# Nanobody substitutions against an RbsD/FucU family protein

The target is an RbsD/FucU family protein from Actinomycetes.

Target sequence: MITSRLTHPDILAALAGAGHGSTVLVTDAHYAARTAVGANATTVHLNLEAGRPRVPQVLAVLLDSIPIEKITRIRPSADCTPCPIHDEIDTLLTPTLPRELVDRFDFYALARSPDLALAVITGDTRRFGNVLLTVGVLHTPPTAQSGSRNHSAGPSARPVLATPPMMGAPHAPGVP

Starting nanobody, numbered sequentially along the chain: EVQLVESGGGLVQAGGSLRLSCVASGIDLDDYSMAWYRQPPGNERDWVATILRFSTNYADSVKGRFTVSRDNAKNTLYLQMNSLEPEDTATYYCWDIIREIWGQGTLVTVSS

The two are predicted to dock like this:
Amino acid sequence: MITSRLTHPDILAALAGAGHGSTVLVTDAHYAARTAVGANATTVHLNLEAGRPRVPQVLAVLLDSIPIEKITRIRPSADCTPCPIHDEIDTLLTPTLPRELVDRFDFYALARSPDLALAVITGDTRRFGNVLLTVGVLHTPPTAQSGSRNHSAGPSARPVLATPPMMGAPHAPGVP
Amino acid sequence: EVQLVESGGGLVQAGGSLRLSCVASGIDLDDYSMAWYRQPPGNERDWVATILRFSTNYADSVKGRFTVSRDNAKNTLYLQMNSLEPEDTATYYCWDIIREIWGQGTLVTVSS
């Protein structure tokens, strides 16, 4: 019996086989999953109804399970700036995590790479919700004076998001 | 039924402190995937802080002054707010990221 929050058997299996430098794709509902996913990847469809699950929900679960050293996203077009789903994703990320914006075709090339271990297809209907996670390594924390209980707020300095307040917050328009 | 109930708001003078609580019922809060948001009067809801299993993130405007913590035995999320400023006046909400559930909110007023 699995006691972790992540219980999806195909996701667990794919992550167990992923290593340093493997990638994990989490897509919005617009992504061309049949043609823009690498041949080595396990593809998991979570999208049953329009709008759900949302990309940040899936990311929050995955970030509990694997170490990430970088994220890559598609650069939003000017008519989607500020980008609400990017703002919401940013609330989940430490400020020191490397972040990369690439154009759409470069993103597809990365997602088609043999390094892609997993593609998770969500129902999130917001534009520019695709995220590529690069799996890192676990780090043993440096030698710490760990008085530790006062560290329940997190392991390190308080991360900062430079993005504006999220428009895609849970009360956003278009929520089914 | 799943509910999140915030408490601990009130009136405080600038430079003061408050500790907000968010008590969950109908779910087990475990050590993951919660956030604090606030809505200043007449404004949009702003992100304050996120707590995940292995990390905690804060908005720039509260960094160094606010601390998120939790007590799993009490199924309660906390927001410790120190060095309060009038700009911190808002209704504060806890948010379950996975279940997409808002609490009812608790009002904090910081007087100059």

All structures here are computer models, and the effects on binding are predicted from them rather than measured.

## CDR3 and the target's arginines

The first mutant changes the binder's glutamate 100 to threonine, which is computed to be strongly unfavorable against the starting design. In CDR3, Glu100 forms salt bridges with target Arg52 and Arg54 and rests against Gln57. Threonine keeps the Gln57 contact, but it is short and uncharged, so the salt bridges disappear. The binder shifts and its Tyr37 meets target Pro164, apparently a poor exchange for the charge pairing.

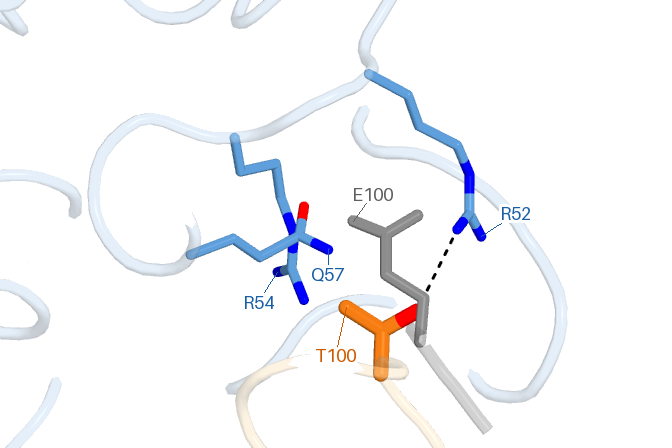
Glutamate 100 to threonine, with the old side chain in gray, the new one in orange, and target Arg52, Arg54 and Gln57 in blue. The close-ups each come from a single predicted structure, whose polar contacts are dashed; the text follows the consensus of the predictions, so the two can differ.

## CDR2 around target Thr91 and Leu92

Changing leucine 52 to tyrosine together with tyrosine 58 to lysine is computed to be very unfavorable. Binder Leu52 lies against target Leu92, while Tyr58 has no consistent partner. The mutant cannot be placed reliably on the target. A bulky phenol may fit badly where leucine sat, but either substitution could be responsible.

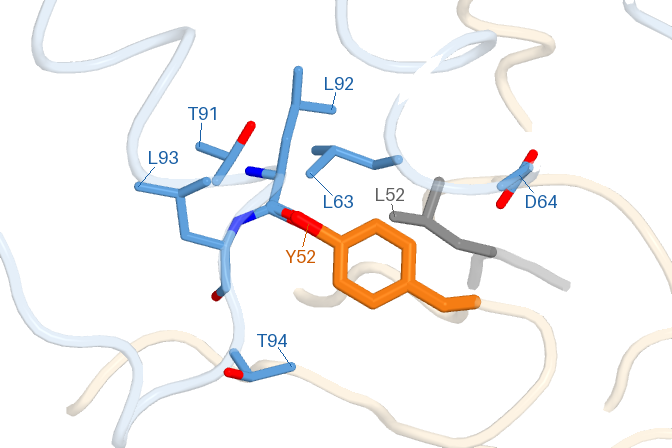
Leucine 52 to tyrosine, shown with target Leu63, Asp64 and Thr91 through Thr94.

The next mutant combines threonine 50 to valine with asparagine 57 to valine, and the computed effect is strongly unfavorable. The original binder residues each hydrogen-bond to the backbone of target Thr91, and Thr50 also sits snugly against that residue. A valine side chain cannot make such bonds, which may be why no dependable binding arrangement emerges. The starting design remains the running best.

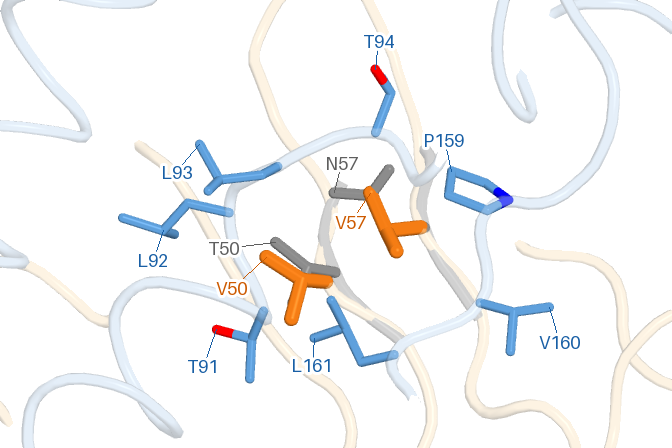
Threonine 50 to valine and asparagine 57 to valine, overlaid on the earlier pose near target Thr91 through Thr94.

## The CDR loops near target Arg5, Ala60 and Asp64

In CDR1, aspartate 31 to asparagine is computed to be favorable. Asp31 has no persistent target contact, and the neutral amide only grazes target Arg5 as the binder repositions. So faint a contact does not explain the gain. Asn31 is carried forward in the new running best.

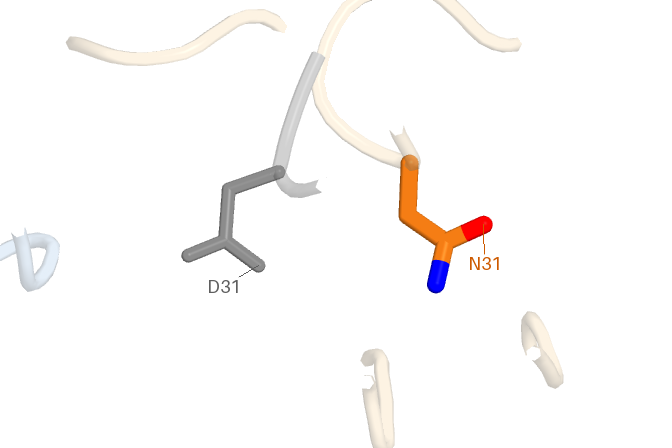
Aspartate 31 to asparagine, with the old binder overlaid on the new pose and no target residue near enough to draw.

Shortening isoleucine 97 to valine in CDR3 is computed to be roughly neutral. Although the pose moves, either side chain just brushes target Pro56, Gln57, Ala60 and Leu92. The extra carbon of isoleucine seems to matter little in this loose fit, and the running best keeps Ile97.

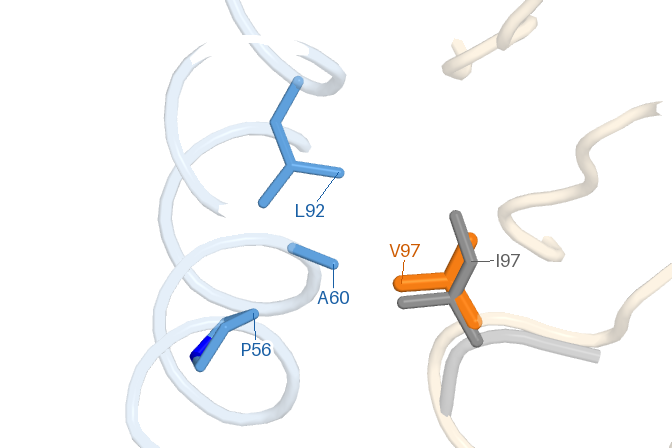
Isoleucine 97 to valine beside target Pro56, Ala60 and Leu92.

For phenylalanine 54 to threonine in CDR2, the computed result is essentially no change. The ring only skims target Leu63, Asp64 and Ser156, whereas threonine settles against Asp64 and hydrogen-bonds to it through side chain and backbone. Meanwhile, binder Arg53 trades its salt bridge with Asp64 for a backbone hydrogen bond, and binder Leu52 loses its packing against target Leu92. The gains and losses plausibly cancel, and Phe54 stays.

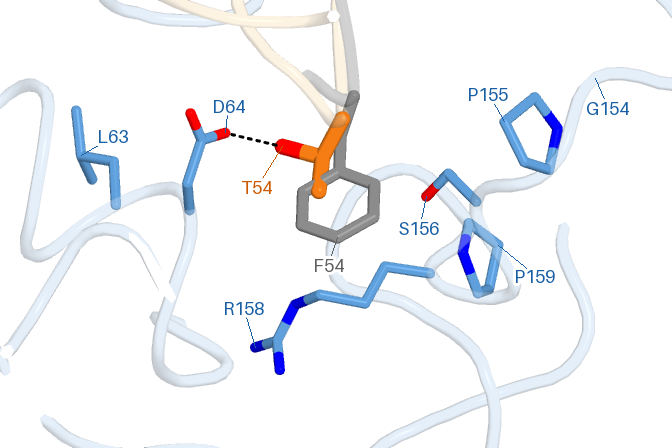
Phenylalanine 54 to threonine, with target residues including Leu63, Asp64 and Ser156.

Together, aspartate 28 to glycine in CDR1 and isoleucine 98 to valine in CDR3 are computed to be favorable. Position 28 has no lasting target contact in either form. Val98, like isoleucine, fits against target Arg5 and Val61 and hydrogen-bonds through its backbone to Gln57. The pose adjusts, breaking the salt bridge from binder Arg53 to target Asp64. These contacts offer no clear reason for the improvement, and neither substitution can be credited alone. Both enter the running best.

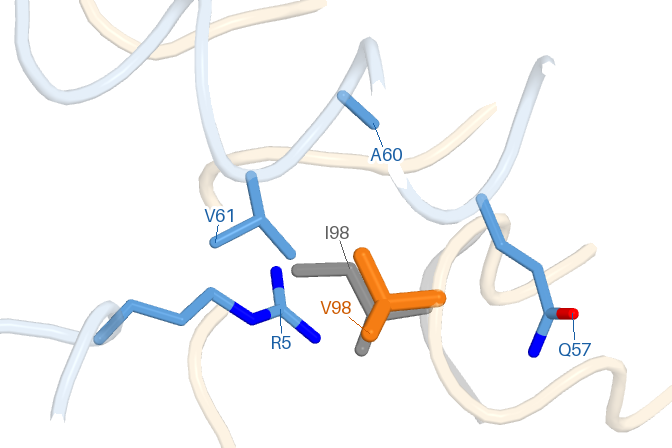
Isoleucine 98 to valine among target Arg5, Gln57, Ala60 and Val61.

## CDR2 and CDR1, from target Leu93 to Asp64

Serine 55 to valine is computed to be a favorable substitution. The binder's serine makes only glancing contact with target Thr94, while valine, in a shifted pose, nestles against Leu93. Pairing a small hydrophobic side chain with leucine probably helps by shielding nonpolar surface from water. The running best now carries Val55 along with Gly28, Asn31 and Val98.

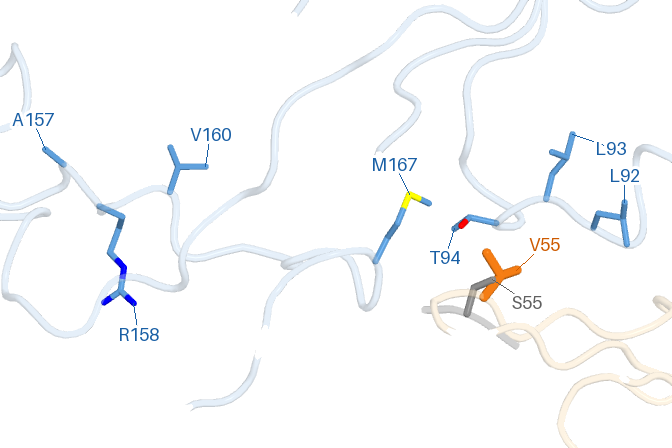
Serine 55 to valine, with target residues including Leu92, Leu93 and Thr94.

Changing phenylalanine 54 to valine is computed to be unfavorable. In the current running best, the binder's ring lies against target Asp64, and valine holds no regular contact in its place. Binder Arg53 gains a hydrogen bond to the Asp64 backbone, apparently too little to compensate. Threonine is similar in size but engaged Asp64 and was tolerated in an earlier background, so lost contact is a likelier cause than size alone.

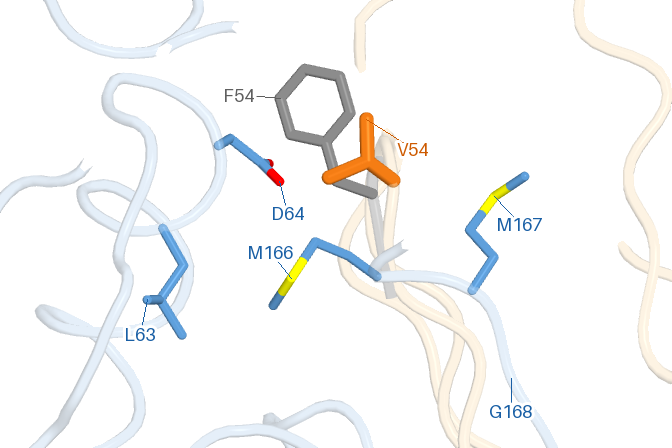
Phenylalanine 54 to valine, shown with target Leu63, Asp64 and Met166 through Gly168.

With threonine 50 to isoleucine, the computed outcome is highly unfavorable. Isoleucine presses against target Thr91 and Leu92 but gives up the hydrogen bond to the Thr91 backbone. Neither the wider packing nor a new bond from binder Arg53 to the target's Asp64 backbone rescues it. This suggests that the hydroxyl matters, since covering a polar backbone group without offering it a partner is generally costly.

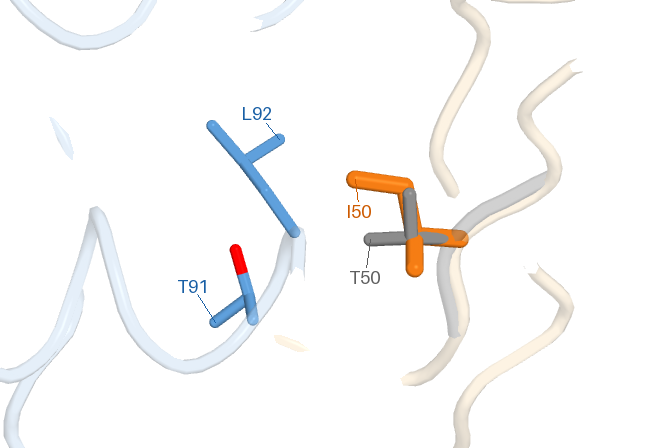
Threonine 50 to isoleucine beside target Thr91 and Leu92, with the old binder overlaid on the new pose.

Back in CDR1, serine 33 to arginine is computed to be unfavorable. Serine hardly reaches target Arg5, Ala60 and Asp64. Arginine extends to lie against Arg5 and Ala60 and forms a salt bridge with Asp64, but it also brings its positive charge close to that of Arg5. Binder Val98 loses its own packing against Arg5. Repulsion and displacement likely outweigh the new salt bridge.

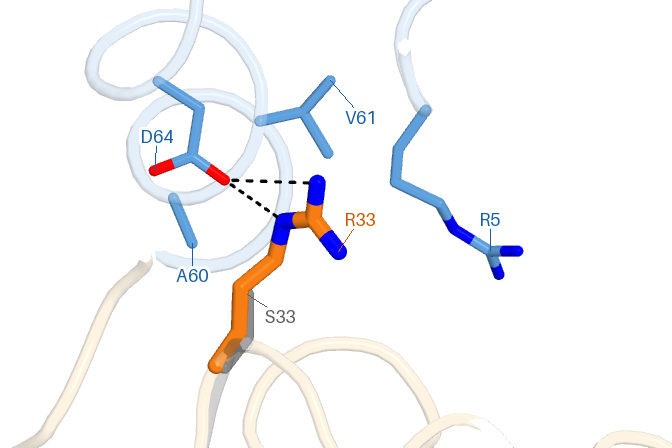
Serine 33 to arginine near target Arg5, Ala60, Val61 and Asp64, with the old binder overlaid on the new pose.

Swapping leucine 52 to isoleucine in CDR2 is computed to be strongly unfavorable. Leucine sits against target Leu63 and Leu92, and isoleucine keeps these partners while adding Ala60. As the binder moves, its Thr50 gains contact with target Leu92 and its Phe54 comes away from Asp64. Branching closer to the backbone may disturb how the loop sits, though the contacts do not readily explain so large a penalty.

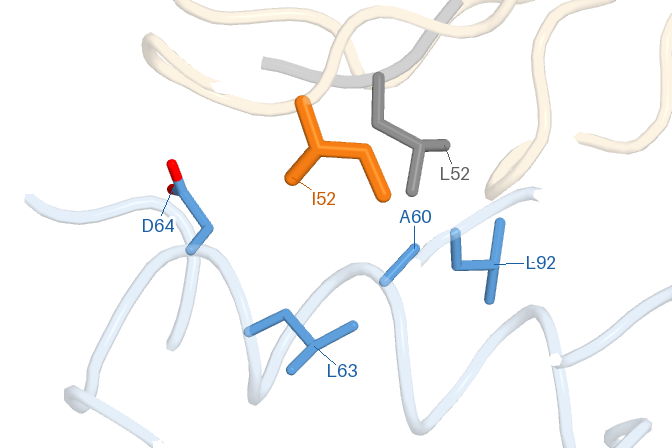
Leucine 52 to isoleucine among target Ala60, Leu63, Asp64 and Leu92.

## Charged and nonpolar contacts across CDR3 and CDR2

The mutant with glutamate 100 to tryptophan is computed to be very unfavorable. The indole spreads over target Arg54, Gln57, Met166, Ala169 and Pro170, and binder Trp102 also reaches Met166. However, the salt bridges to target Arg52 and Arg54 are gone. A large side chain fares poorly here just as the small threonine did, which points to the negative charge as the feature that counts.

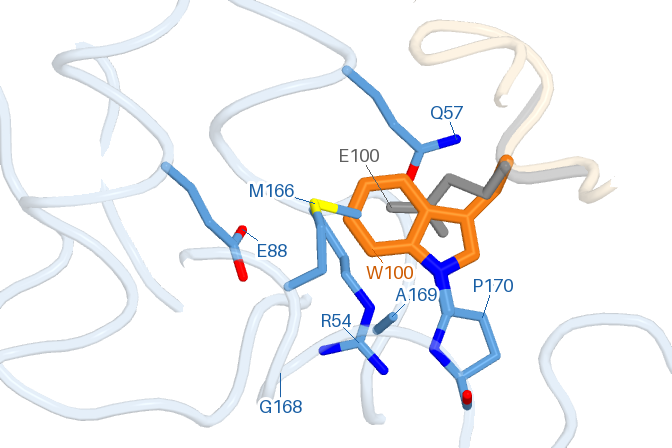
Glutamate 100 to tryptophan in the new pose, with target residues including Arg54, Gln57, Met166, Ala169 and Pro170.

Pairing leucine 52 to tryptophan with valine 98 to tyrosine has a strongly unfavorable computed effect. In the running best, Leu52 meets target Leu63 and Leu92, while Val98 meets target Arg5 and Val61 and bonds through its backbone to Gln57. With the aromatic replacements, the binder's placement becomes too uncertain to read contacts from. Crowding is a reasonable guess, at either site or both.

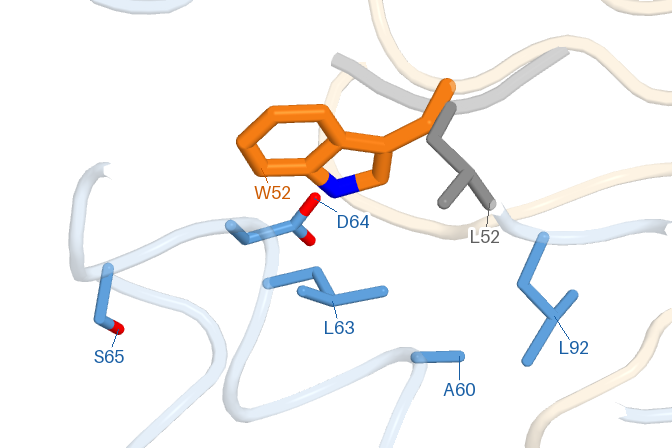
Leucine 52 to tryptophan, overlaid on the earlier pose near target Ala60, Leu63, Asp64, Ser65 and Leu92.

Leucine 52 to aspartate is computed to be highly unfavorable. Close packing with target Leu63 and Leu92 dwindles to a light touch on Leu92, although binder Arg53 regains its salt bridge with target Asp64. A short carboxylate prefers water to a pair of leucines, so the loss of hydrophobic contact probably dominates.

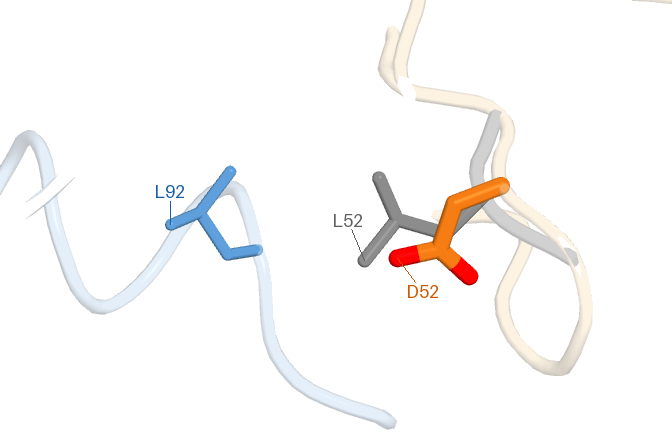
Leucine 52 to aspartate beside target Leu92, with the old binder overlaid on the new pose.

For threonine 50 to proline, the computed effect is sharply unfavorable. Binder Thr50 rests on target Thr91 and bonds to its backbone, whereas the proline mutant yields no trustworthy pose. Proline lacks the hydroxyl, as valine and isoleucine do, and its ring may also distort the strand leading into the CDR2 loop.

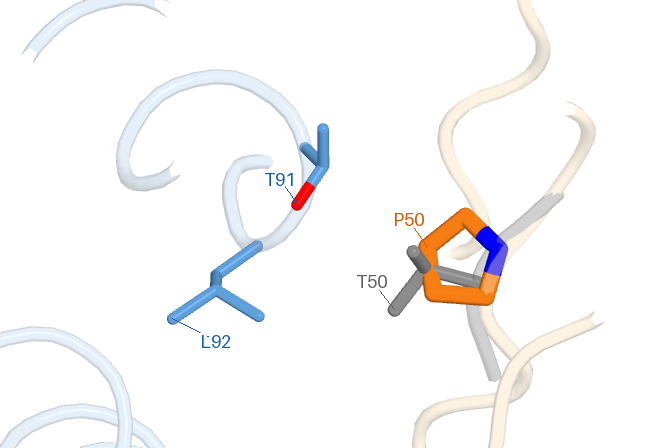
Threonine 50 to proline, overlaid on the earlier pose beside target Thr91 and Leu92.

Another mutant joins phenylalanine 54 to tyrosine with glutamate 100 to alanine and is computed to be strongly unfavorable. Where Phe54 leaned on target Asp64, tyrosine merely brushes Leu63 and Asp64. Alanine loses the salt bridges to target Arg52 and Arg54 and scarcely reaches Gln57. Binder Leu52 also slips off target Leu63. The other Glu100 mutants make the missing charge a likely contributor, but the tyrosine's share cannot be separated out.

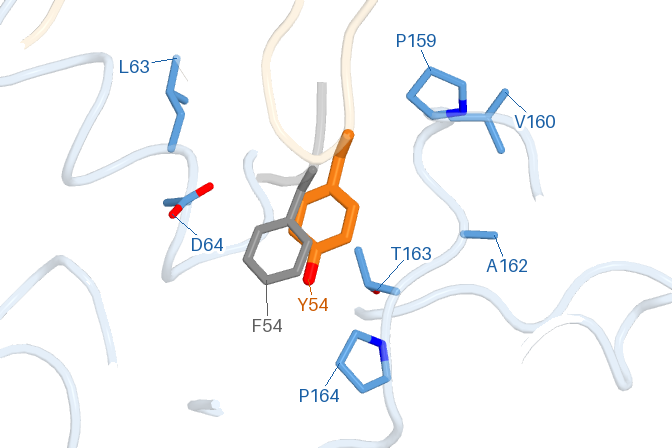
Phenylalanine 54 to tyrosine, with target residues including Leu63 and Asp64.

Changing valine 98 to arginine in CDR3 is computed to be very unfavorable. Arginine retains the backbone hydrogen bond to target Gln57 and the contacts with Arg5 and Val61, and adds Ala60. It also puts a positive charge next to Arg5. In the altered pose, binder Tyr37 picks up target Pro165, while binder Leu52 loses Leu63. As at position 33, repulsion from Arg5 is a plausible cause, perhaps compounded by bulk.

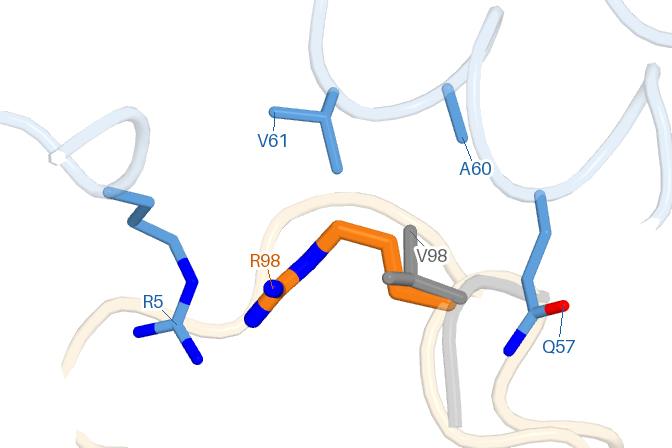
Valine 98 to arginine near target Arg5, Gln57, Ala60 and Val61, with the old binder overlaid on the new pose.

## The interface as a whole

The best design overall carries aspartate 28 to glycine, aspartate 31 to asparagine, serine 55 to valine and isoleucine 98 to valine. This combination is computed to be strongly favorable relative to the start, and its interface is modelled with confidence.

Final nanobody: EVQLVESGGGLVQAGGSLRLSCVASGIGLDNYSMAWYRQPPGNERDWVATILRFVTNYADSVKGRFTVSRDNAKNTLYLQMNSLEPEDTATYYCWDIVREIWGQGTLVTVSS

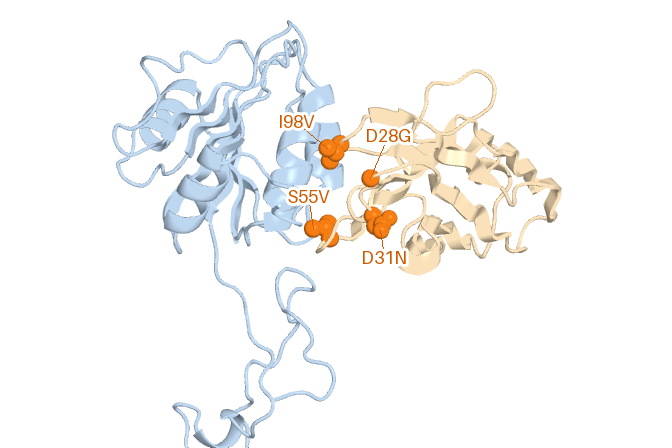
The final complex, with the target in pale blue, the binder in pale orange and side chains that differ from the start as orange spheres.

In CDR2, the predictions favor polar side chains facing the target's backbone, with well-fitted hydrophobic ones alongside. Binder Thr50 bonds to the backbone of target Thr91, a residue that the binder's framework Trp47 also rests on. Binder Asn57 now bonds to the backbone of target Asp90 and Leu93 and lies against Pro95. Leucine is preferred at binder position 52, against target Leu63 and Leu92, and valine over serine at 55, against Leu93. Position 54 appears to need contact with target Asp64, which phenylalanine provides.

In CDR3, the predictions favor glutamate at 100 to pair with target Arg52 and Arg54, and a compact aliphatic residue at 98 against target Arg5 and Val61. Binder Ile97 meets target Leu92, and binder Asp96 forms a salt bridge with target Arg5. Binder Arg99 also sits near Arg5 despite the like charge, but no mutant tests position 96 or 99.

The predictions argue against removing the hydroxyl at 50 or the charge at 100, changing the shape or polarity of Leu52, and adding arginine at 33 or 98. They favor preserving these chemical matches over simply touching more of the target.